# Nanobody edits at the interface with a Lactobacillus competence protein

The target is a competence protein from Lactobacillus: MRCLMCDSKFLPEMDFRKIFSLFNDLNQKLCHSCQGKFSYVVGGCSNCQSPRVENGLCRDCRAWQKAEKILLKNTAVCYYNQAFHDLSVAYKRYGDYQMKEVLKYLASPALKNFDADYYIPIPTTQSHIKKRGYDTISEVFDGLVPLSPFLSKVDGQKSQGEKNRQERLQTPQTFYIKTSATIKTGSKILLLDDIYTTGRTLYHARNAIFTAYPNVKIESFTISR

The starting nanobody is: QVQLQESGGGLVQAGGSLRLSCAGSGRTSDLLQIAWFRQAPGKEREFVSSINLFAGNTVYRDSVKGRFTIARDNAANAVYLQMNSLKPEDTAVYYCAAVGPGLRLDYWGQGTQVTVSS

All structures and changes in binding described here are computed predictions, not measurements.

## Hydrophobic contacts of the binding loops

For the mutant with threonine in place of Leu32 and isoleucine in place of Val59 (each chain is numbered sequentially), we expect binding to be far weaker than the starting design's. In CDR1, Thr32 keeps target Gln35 and gains Gly36 but loses His32 and Tyr40. In CDR2, Ile59 keeps target Tyr79 but loses Pro51. Either loss of packing could be responsible, and the starting design remains the incumbent, the best so far.

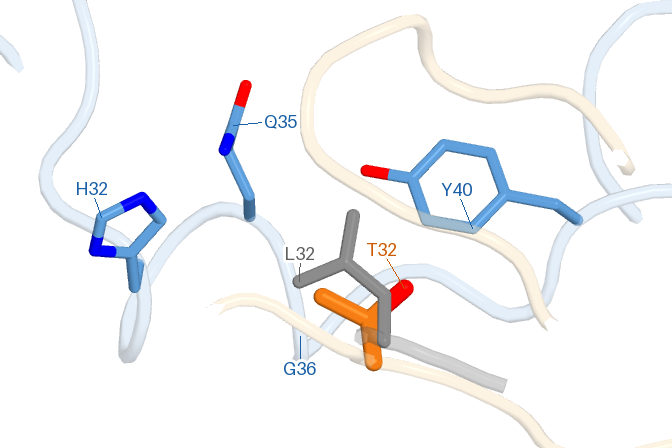
Threonine in place of Leu32 near target His32, Gln35, Gly36 and Tyr40, with the old side chain gray, the new one orange and target residues blue. These views use one predicted model apiece and draw its polar contacts as dashes; the text goes by what most predictions agree on, which may be fewer bonds.

The predicted affinity conferred by aspartate in place of Leu105 trails the incumbent's by a wide margin. This CDR3 leucine rests against target Val42, whereas the aspartate cannot be placed reliably. A carboxylate is probably a poor partner for that nonpolar side chain.

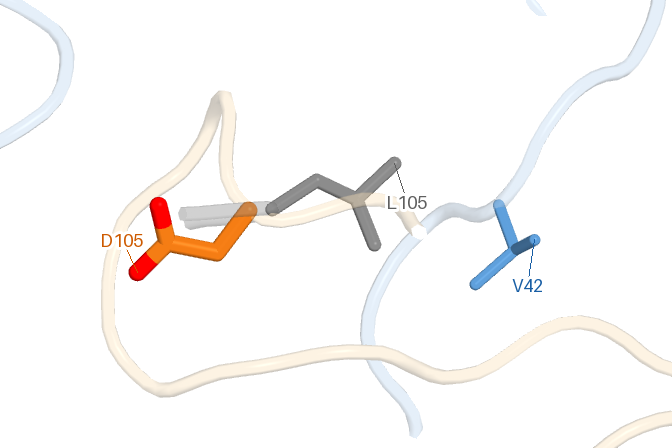
Aspartate in place of Leu105, with target Val42.

## The helix at target Pro109 and the stretch around target Gly36

The prediction for glutamine in place of Arg104 is that binding is up. Both side chains at this CDR3 position lie against target Pro109, but glutamine adds a hydrogen bond to target Asn113. Its shorter, neutral side chain seems well placed to pair with that amide. This mutant becomes the incumbent.

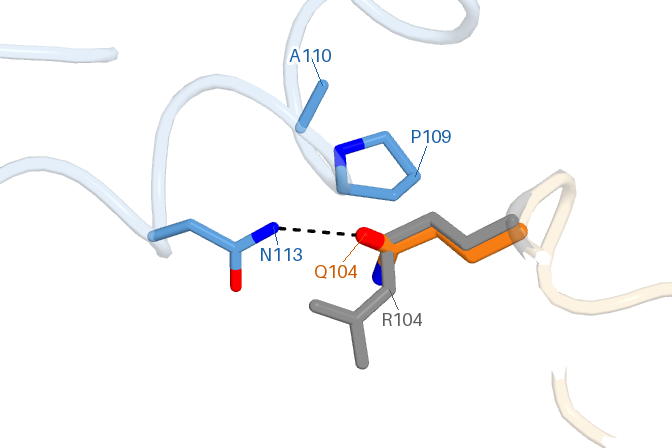
Glutamine in place of Arg104, with target Pro109, Ala110 and Asn113.

With isoleucine in place of Leu31, leucine in place of Ala55 and arginine in place of Gln104, modelled affinity stands below the incumbent's. Ile31 loses a backbone hydrogen bond to target His32, while Leu55 in CDR2 gains contact with target Lys37. Arg104 trades target Pro109 and Asn113 for Ala110. Undoing the previous gain probably contributes, though the other edits may too.

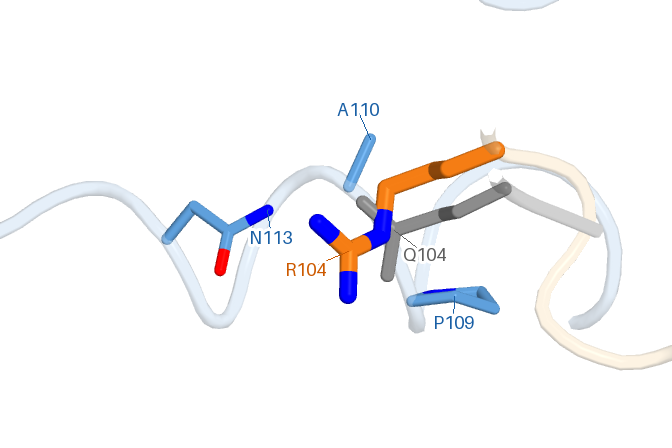
Arginine in place of Gln104, with target Pro109, Ala110 and Asn113.

Applied to the incumbent, glutamine in place of Asn52 is predicted to disfavor binding. This CDR2 residue still hydrogen-bonds to the backbone of target Gly36 and Phe38, and now touches Ser39. However, binder Asn57 loses its hydrogen bond to that serine, and binder Pro101 and Leu103 lose contact with target Gln35. The longer side chain may displace its neighbors.

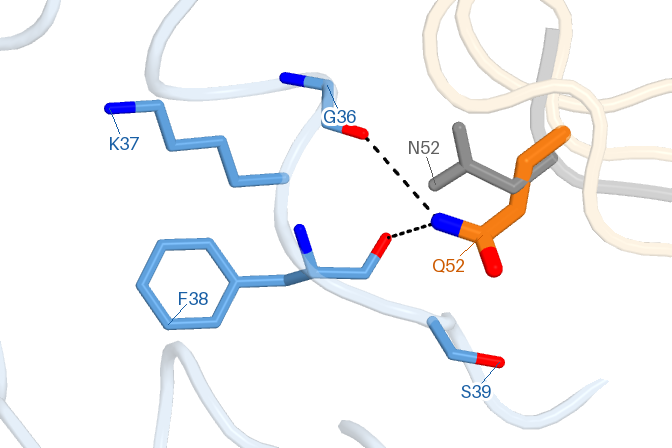
Glutamine in place of Asn52, with target Gly36, Lys37, Phe38 and Ser39.

For the mutant with leucine in place of Ala55, threonine in place of Gly102 and arginine in place of Gln104, we expect weaker binding than the incumbent's. Leu55 again reaches target Lys37, and Arg104 again forfeits the bond to target Asn113, a likely part of the cost. In CDR3, Thr102 only grazes target Pro109, as glycine does.

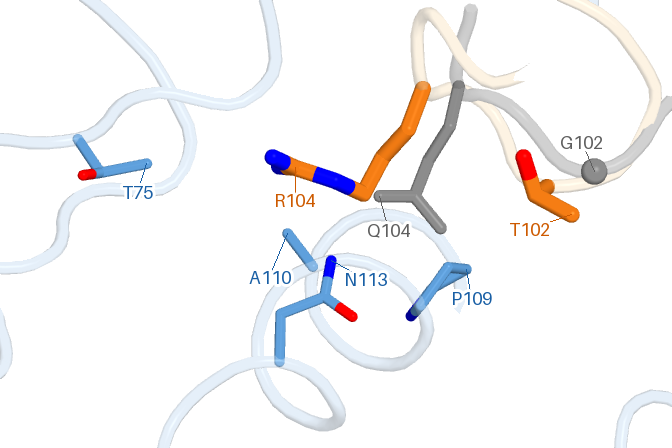
Arginine in place of Gln104 and threonine in place of Gly102, with target Thr75, Pro109, Ala110 and Asn113.

## CDR1 and its neighboring loops

The computed affinity conferred by aspartate in place of Gln33 falls far short of the incumbent's. Like glutamine, aspartate lies against target Tyr40 and bonds to its backbone, so the direct contacts do not explain the drop. Burying a charge may be costly, and backbone hydrogen bonds disappear elsewhere, including those from binder Leu31 to target His32 and binder Pro101 to target Gln35.

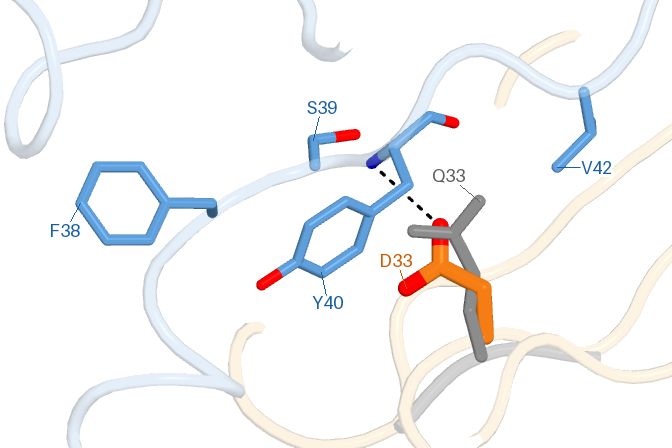
Aspartate in place of Gln33, with target Phe38, Ser39, Tyr40 and Val42.

For threonine in place of Asp30, lysine in place of Phe54 and threonine in place of Gly102, the prediction is that binding is up. Asp30 makes a backbone hydrogen bond to target His32 but sits near the like charge of target Glu13; Thr30 gives up the bond and settles against that glutamate. In CDR2, Lys54 keeps target Gly36 without the phenylalanine's contacts to His32 and Ser33, while binder Thr102 remains marginal. Relief of repulsion is a plausible cause, although no edit is isolated. All three are carried forward.

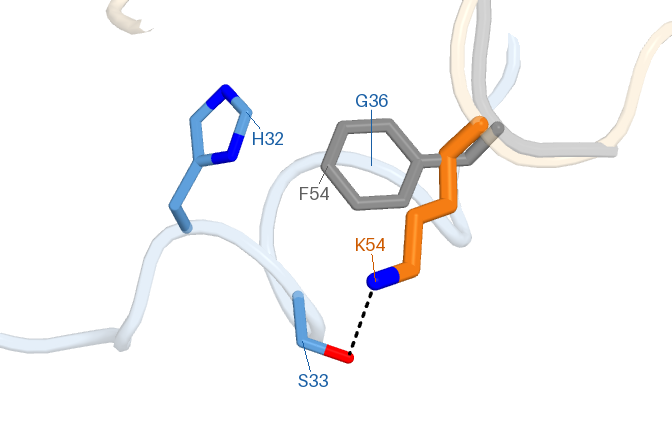
Lysine in place of Phe54, with target His32, Ser33 and Gly36.

With tyrosine in place of Arg27, serine in place of Ala35 and asparagine in place of Gln104, predicted affinity stands below the new incumbent's. In this comparison, neither CDR1 position engages the target much before or after editing. Gln104 bonds to target Asn113 and the backbone of Pro109, whereas Asn104 only brushes the proline. The shorter amide apparently lacks the reach.

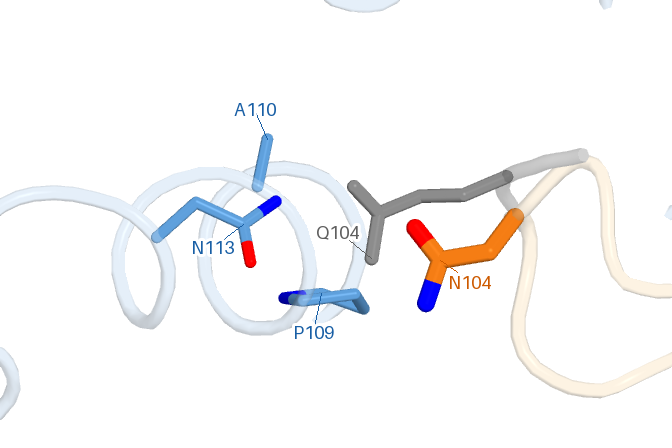
Asparagine in place of Gln104, with target Pro109, Ala110 and Asn113.

## CDR2 along target Gly36 to Ser39

Applied to the incumbent, phenylalanine in place of Ala55 disfavors binding in the model. Alanine scarcely reaches target Gly36, while the ring covers both Gly36 and Lys37. Yet binder Asn57 loses its hydrogen bond to target Ser39, suggesting that bulk here disturbs the loop more than the added contact repays.

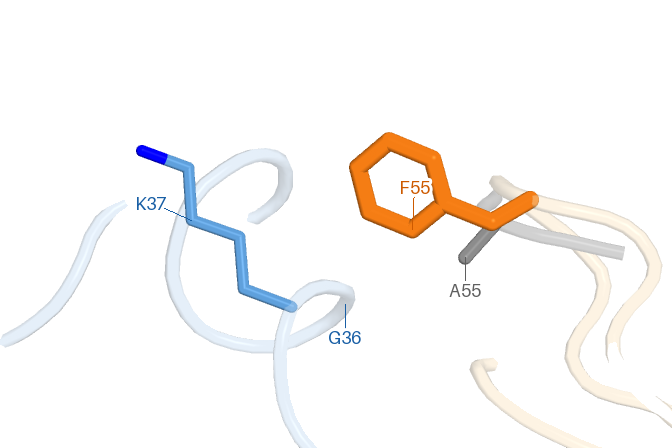
Phenylalanine in place of Ala55, with target Gly36 and Lys37.

For the mutant with glycine in place of Asn52 and glutamate in place of Asn57, we expect stronger binding than the incumbent's. Gly52 gives up the hydrogen bonds to the backbone of target Gly36 and Phe38. Glu57 lies along target Ser39 instead of bonding to it, and extends to a new hydrogen bond with target Asn81. Glycine may make room for the longer side chain, but the two effects cannot be separated. Both edits enter the incumbent.

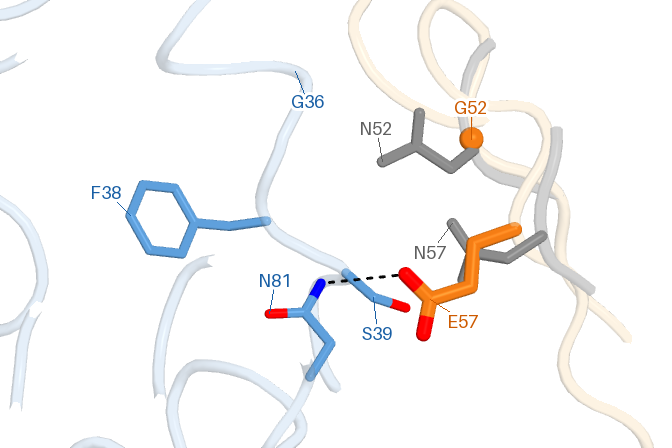
Glutamate in place of Asn57 and glycine in place of Asn52, with target Gly36, Phe38, Ser39 and Asn81.

## The surface around target Tyr40 and its flanks

The predicted affinity conferred by tyrosine in place of Arg27, aspartate in place of Leu31 and phenylalanine in place of Leu103 trails far behind the incumbent's. Phe103 retains the leucine's contacts with target Gln35, Tyr40, Tyr105 and Leu106 and adds Pro109. Tyr27 loses the salt bridge that arginine makes to target Glu13 in this incumbent. Asp31 keeps its backbone bond to target His32, but binder Ser29 and Leu32 both part from that histidine. A loosened CDR1 could explain the result, though the larger ring may share the blame.

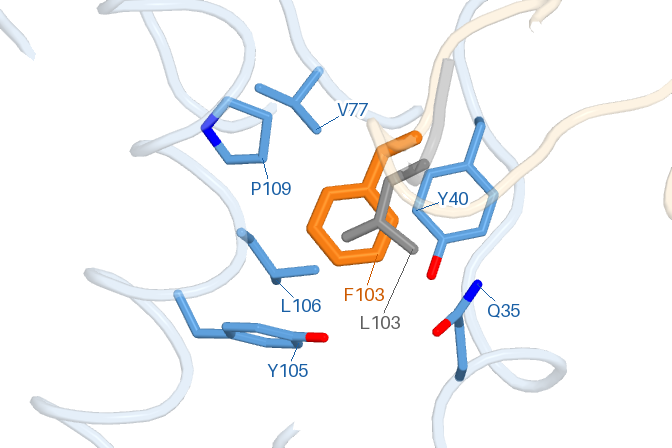
Phenylalanine in place of Leu103, with target Gln35, Tyr40, Tyr105, Leu106 and Pro109.

For aspartate in place of Glu57, leucine in place of Val59 and aspartate in place of Gln104, the prediction is that binding is down. Asp57 hardly reaches target Ser39 and Asn81, Leu59 keeps target Tyr79 but loses Pro51, and Asp104 has no lasting contact with the target. Each change could contribute, and both aspartates appear too short to preserve the earlier hydrogen bonds.

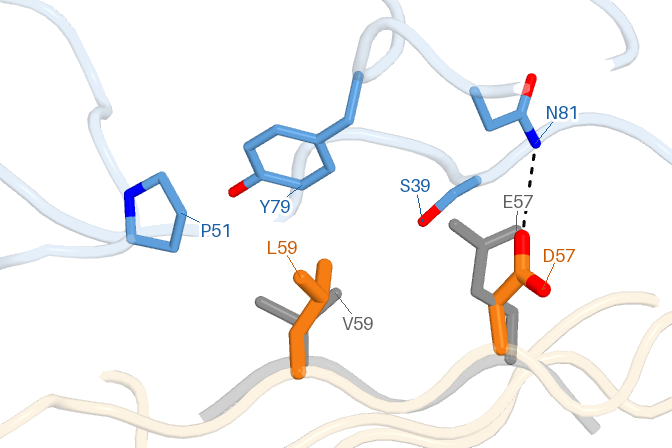
Leucine in place of Val59 and aspartate in place of Glu57, with target Ser39, Pro51, Tyr79 and Asn81.

With isoleucine in place of both Leu32 and Leu103, computed affinity stands about level with the incumbent's. Ile32 preserves the contacts with target His32, Gln35 and Tyr40, and Ile103 exchanges target Tyr105 for Pro109 while keeping its other partners. This patch seems to tolerate nonpolar side chains of the same size but different branching. The incumbent is unchanged.

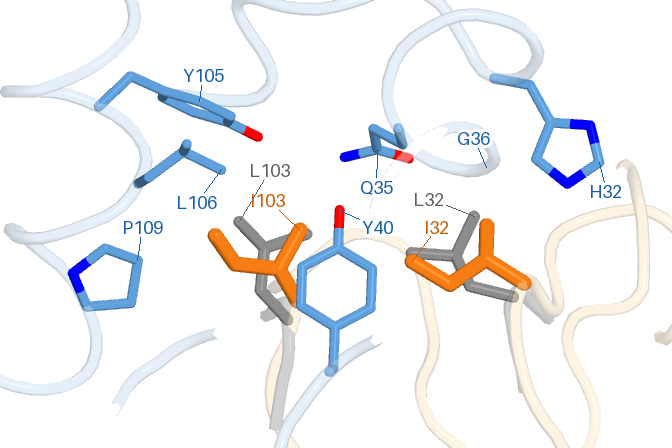
Isoleucine in place of Leu103 and Leu32, with target His32, Gln35, Tyr40, Tyr105, Leu106 and Pro109.

Applied to the incumbent, isoleucine in place of Gln33 is predicted to disfavor binding strongly. Isoleucine still touches target Tyr40, but its side chain cannot hydrogen-bond to the backbone there. Binder Val99 also loses target Tyr40, and binder Glu57 loses target Ser39. The missing bond probably matters, although the aspartate mutant suggests that this bond alone is not enough.

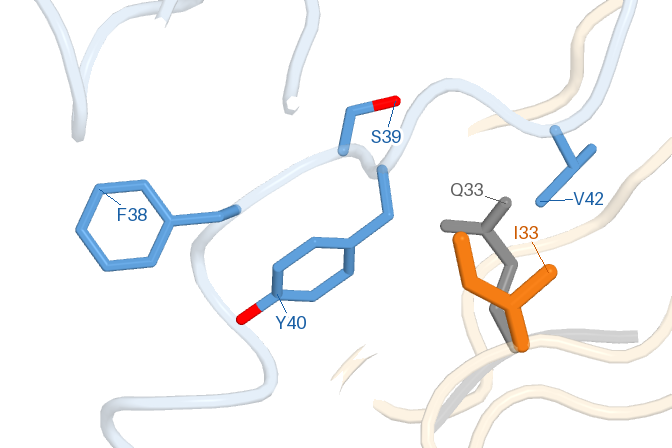
Isoleucine in place of Gln33, with target Phe38, Ser39, Tyr40 and Val42.

For the mutant with leucine in place of Lys54, we expect binding on par with the incumbent's. Lysine now contacts target His32 and Gly36, and leucine keeps both and adds Ser33. The positive charge therefore seems dispensable, with an aliphatic surface serving about as well. Lysine is retained.

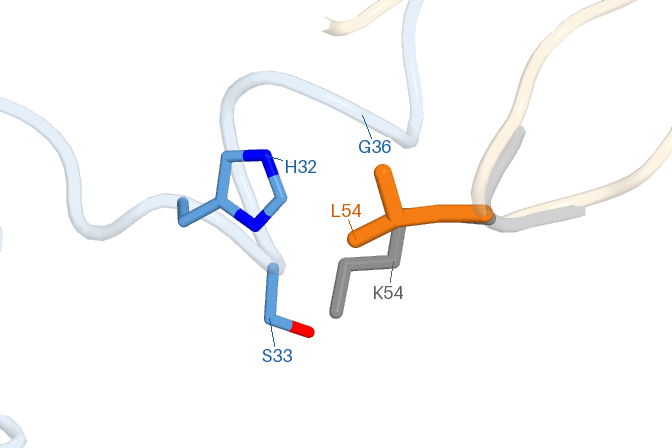
Leucine in place of Lys54, with target His32, Ser33 and Gly36.

The modelled affinity conferred by isoleucine in place of Leu32 and histidine in place of Gln33 trails the incumbent's. Binder Ile32 loses target His32 this time. Binder His33 rests against target Ser39 and Tyr40 but bonds to the backbone of Phe38 instead of Tyr40, and binder Val99 and Glu57 again lose packing. Since Ile32 is tolerated in an earlier pairing, histidine is the likelier cause.

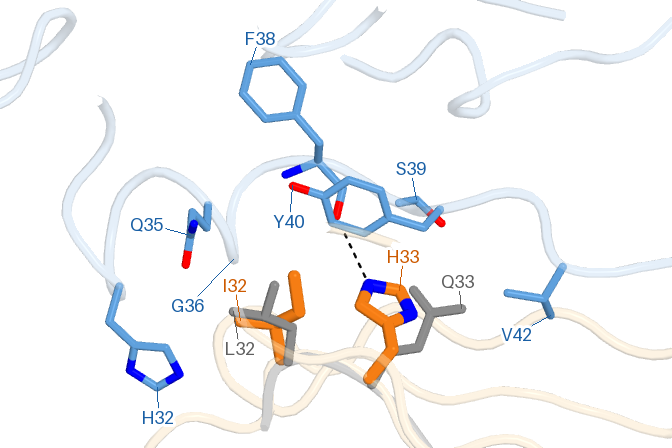
Isoleucine in place of Leu32 and histidine in place of Gln33, with target His32, Gln35, Phe38, Ser39 and Tyr40.

## The whole interface

The best design is the last incumbent, predicted to bind far more strongly than the starting nanobody. It carries threonine in place of Asp30 and Gly102, glycine in place of Asn52, lysine in place of Phe54, glutamate in place of Asn57 and glutamine in place of Arg104.

Its sequence is: QVQLQESGGGLVQAGGSLRLSCAGSGRTSTLLQIAWFRQAPGKEREFVSSIGLKAGETVYRDSVKGRFTIARDNAANAVYLQMNSLKPEDTAVYYCAAVGPTLQLDYWGQGTQVTVSS

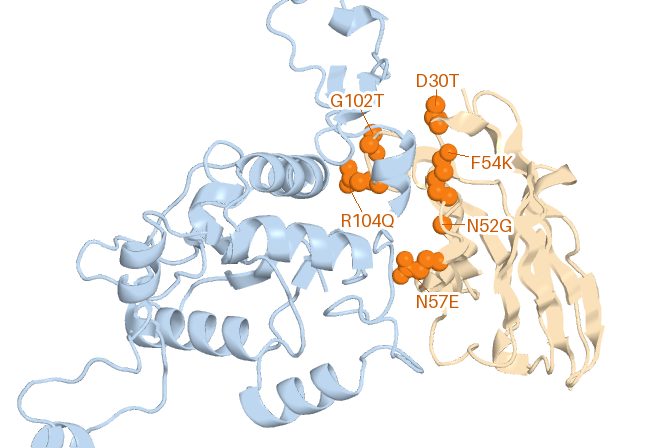
The final complex, with the target pale blue, the binder pale orange and side chains that differ from the start as orange spheres.

The predictions favor a nonpolar core, with binder Leu32, Val99 and Leu103 around target Tyr40, and binder Leu105 joining framework Phe37 and Phe47 on target Val42. Isoleucine is tolerated at binder positions 32 and 103 together. Valine at binder position 59 spans target Pro51 and Tyr79, which its larger replacements, tested only alongside other edits, do not.

Around this core, they favor polar side chains long enough to reach specific partners: binder Gln33 for the backbone of target Tyr40, binder Gln104 for target Asn113, and binder Glu57, accompanied by Gly52, for target Asn81. Near target Glu13, the favored binder has Arg27 and a neutral residue at position 30, while its position 54 accepts lysine or leucine.

The predictions argue against replacing binder Gln33, placing aspartate at position 105, shortening the side chains at 57 or 104, or adding bulk at 55. An extra contact seems to offer little when it comes at the expense of hydrogen bonds nearby.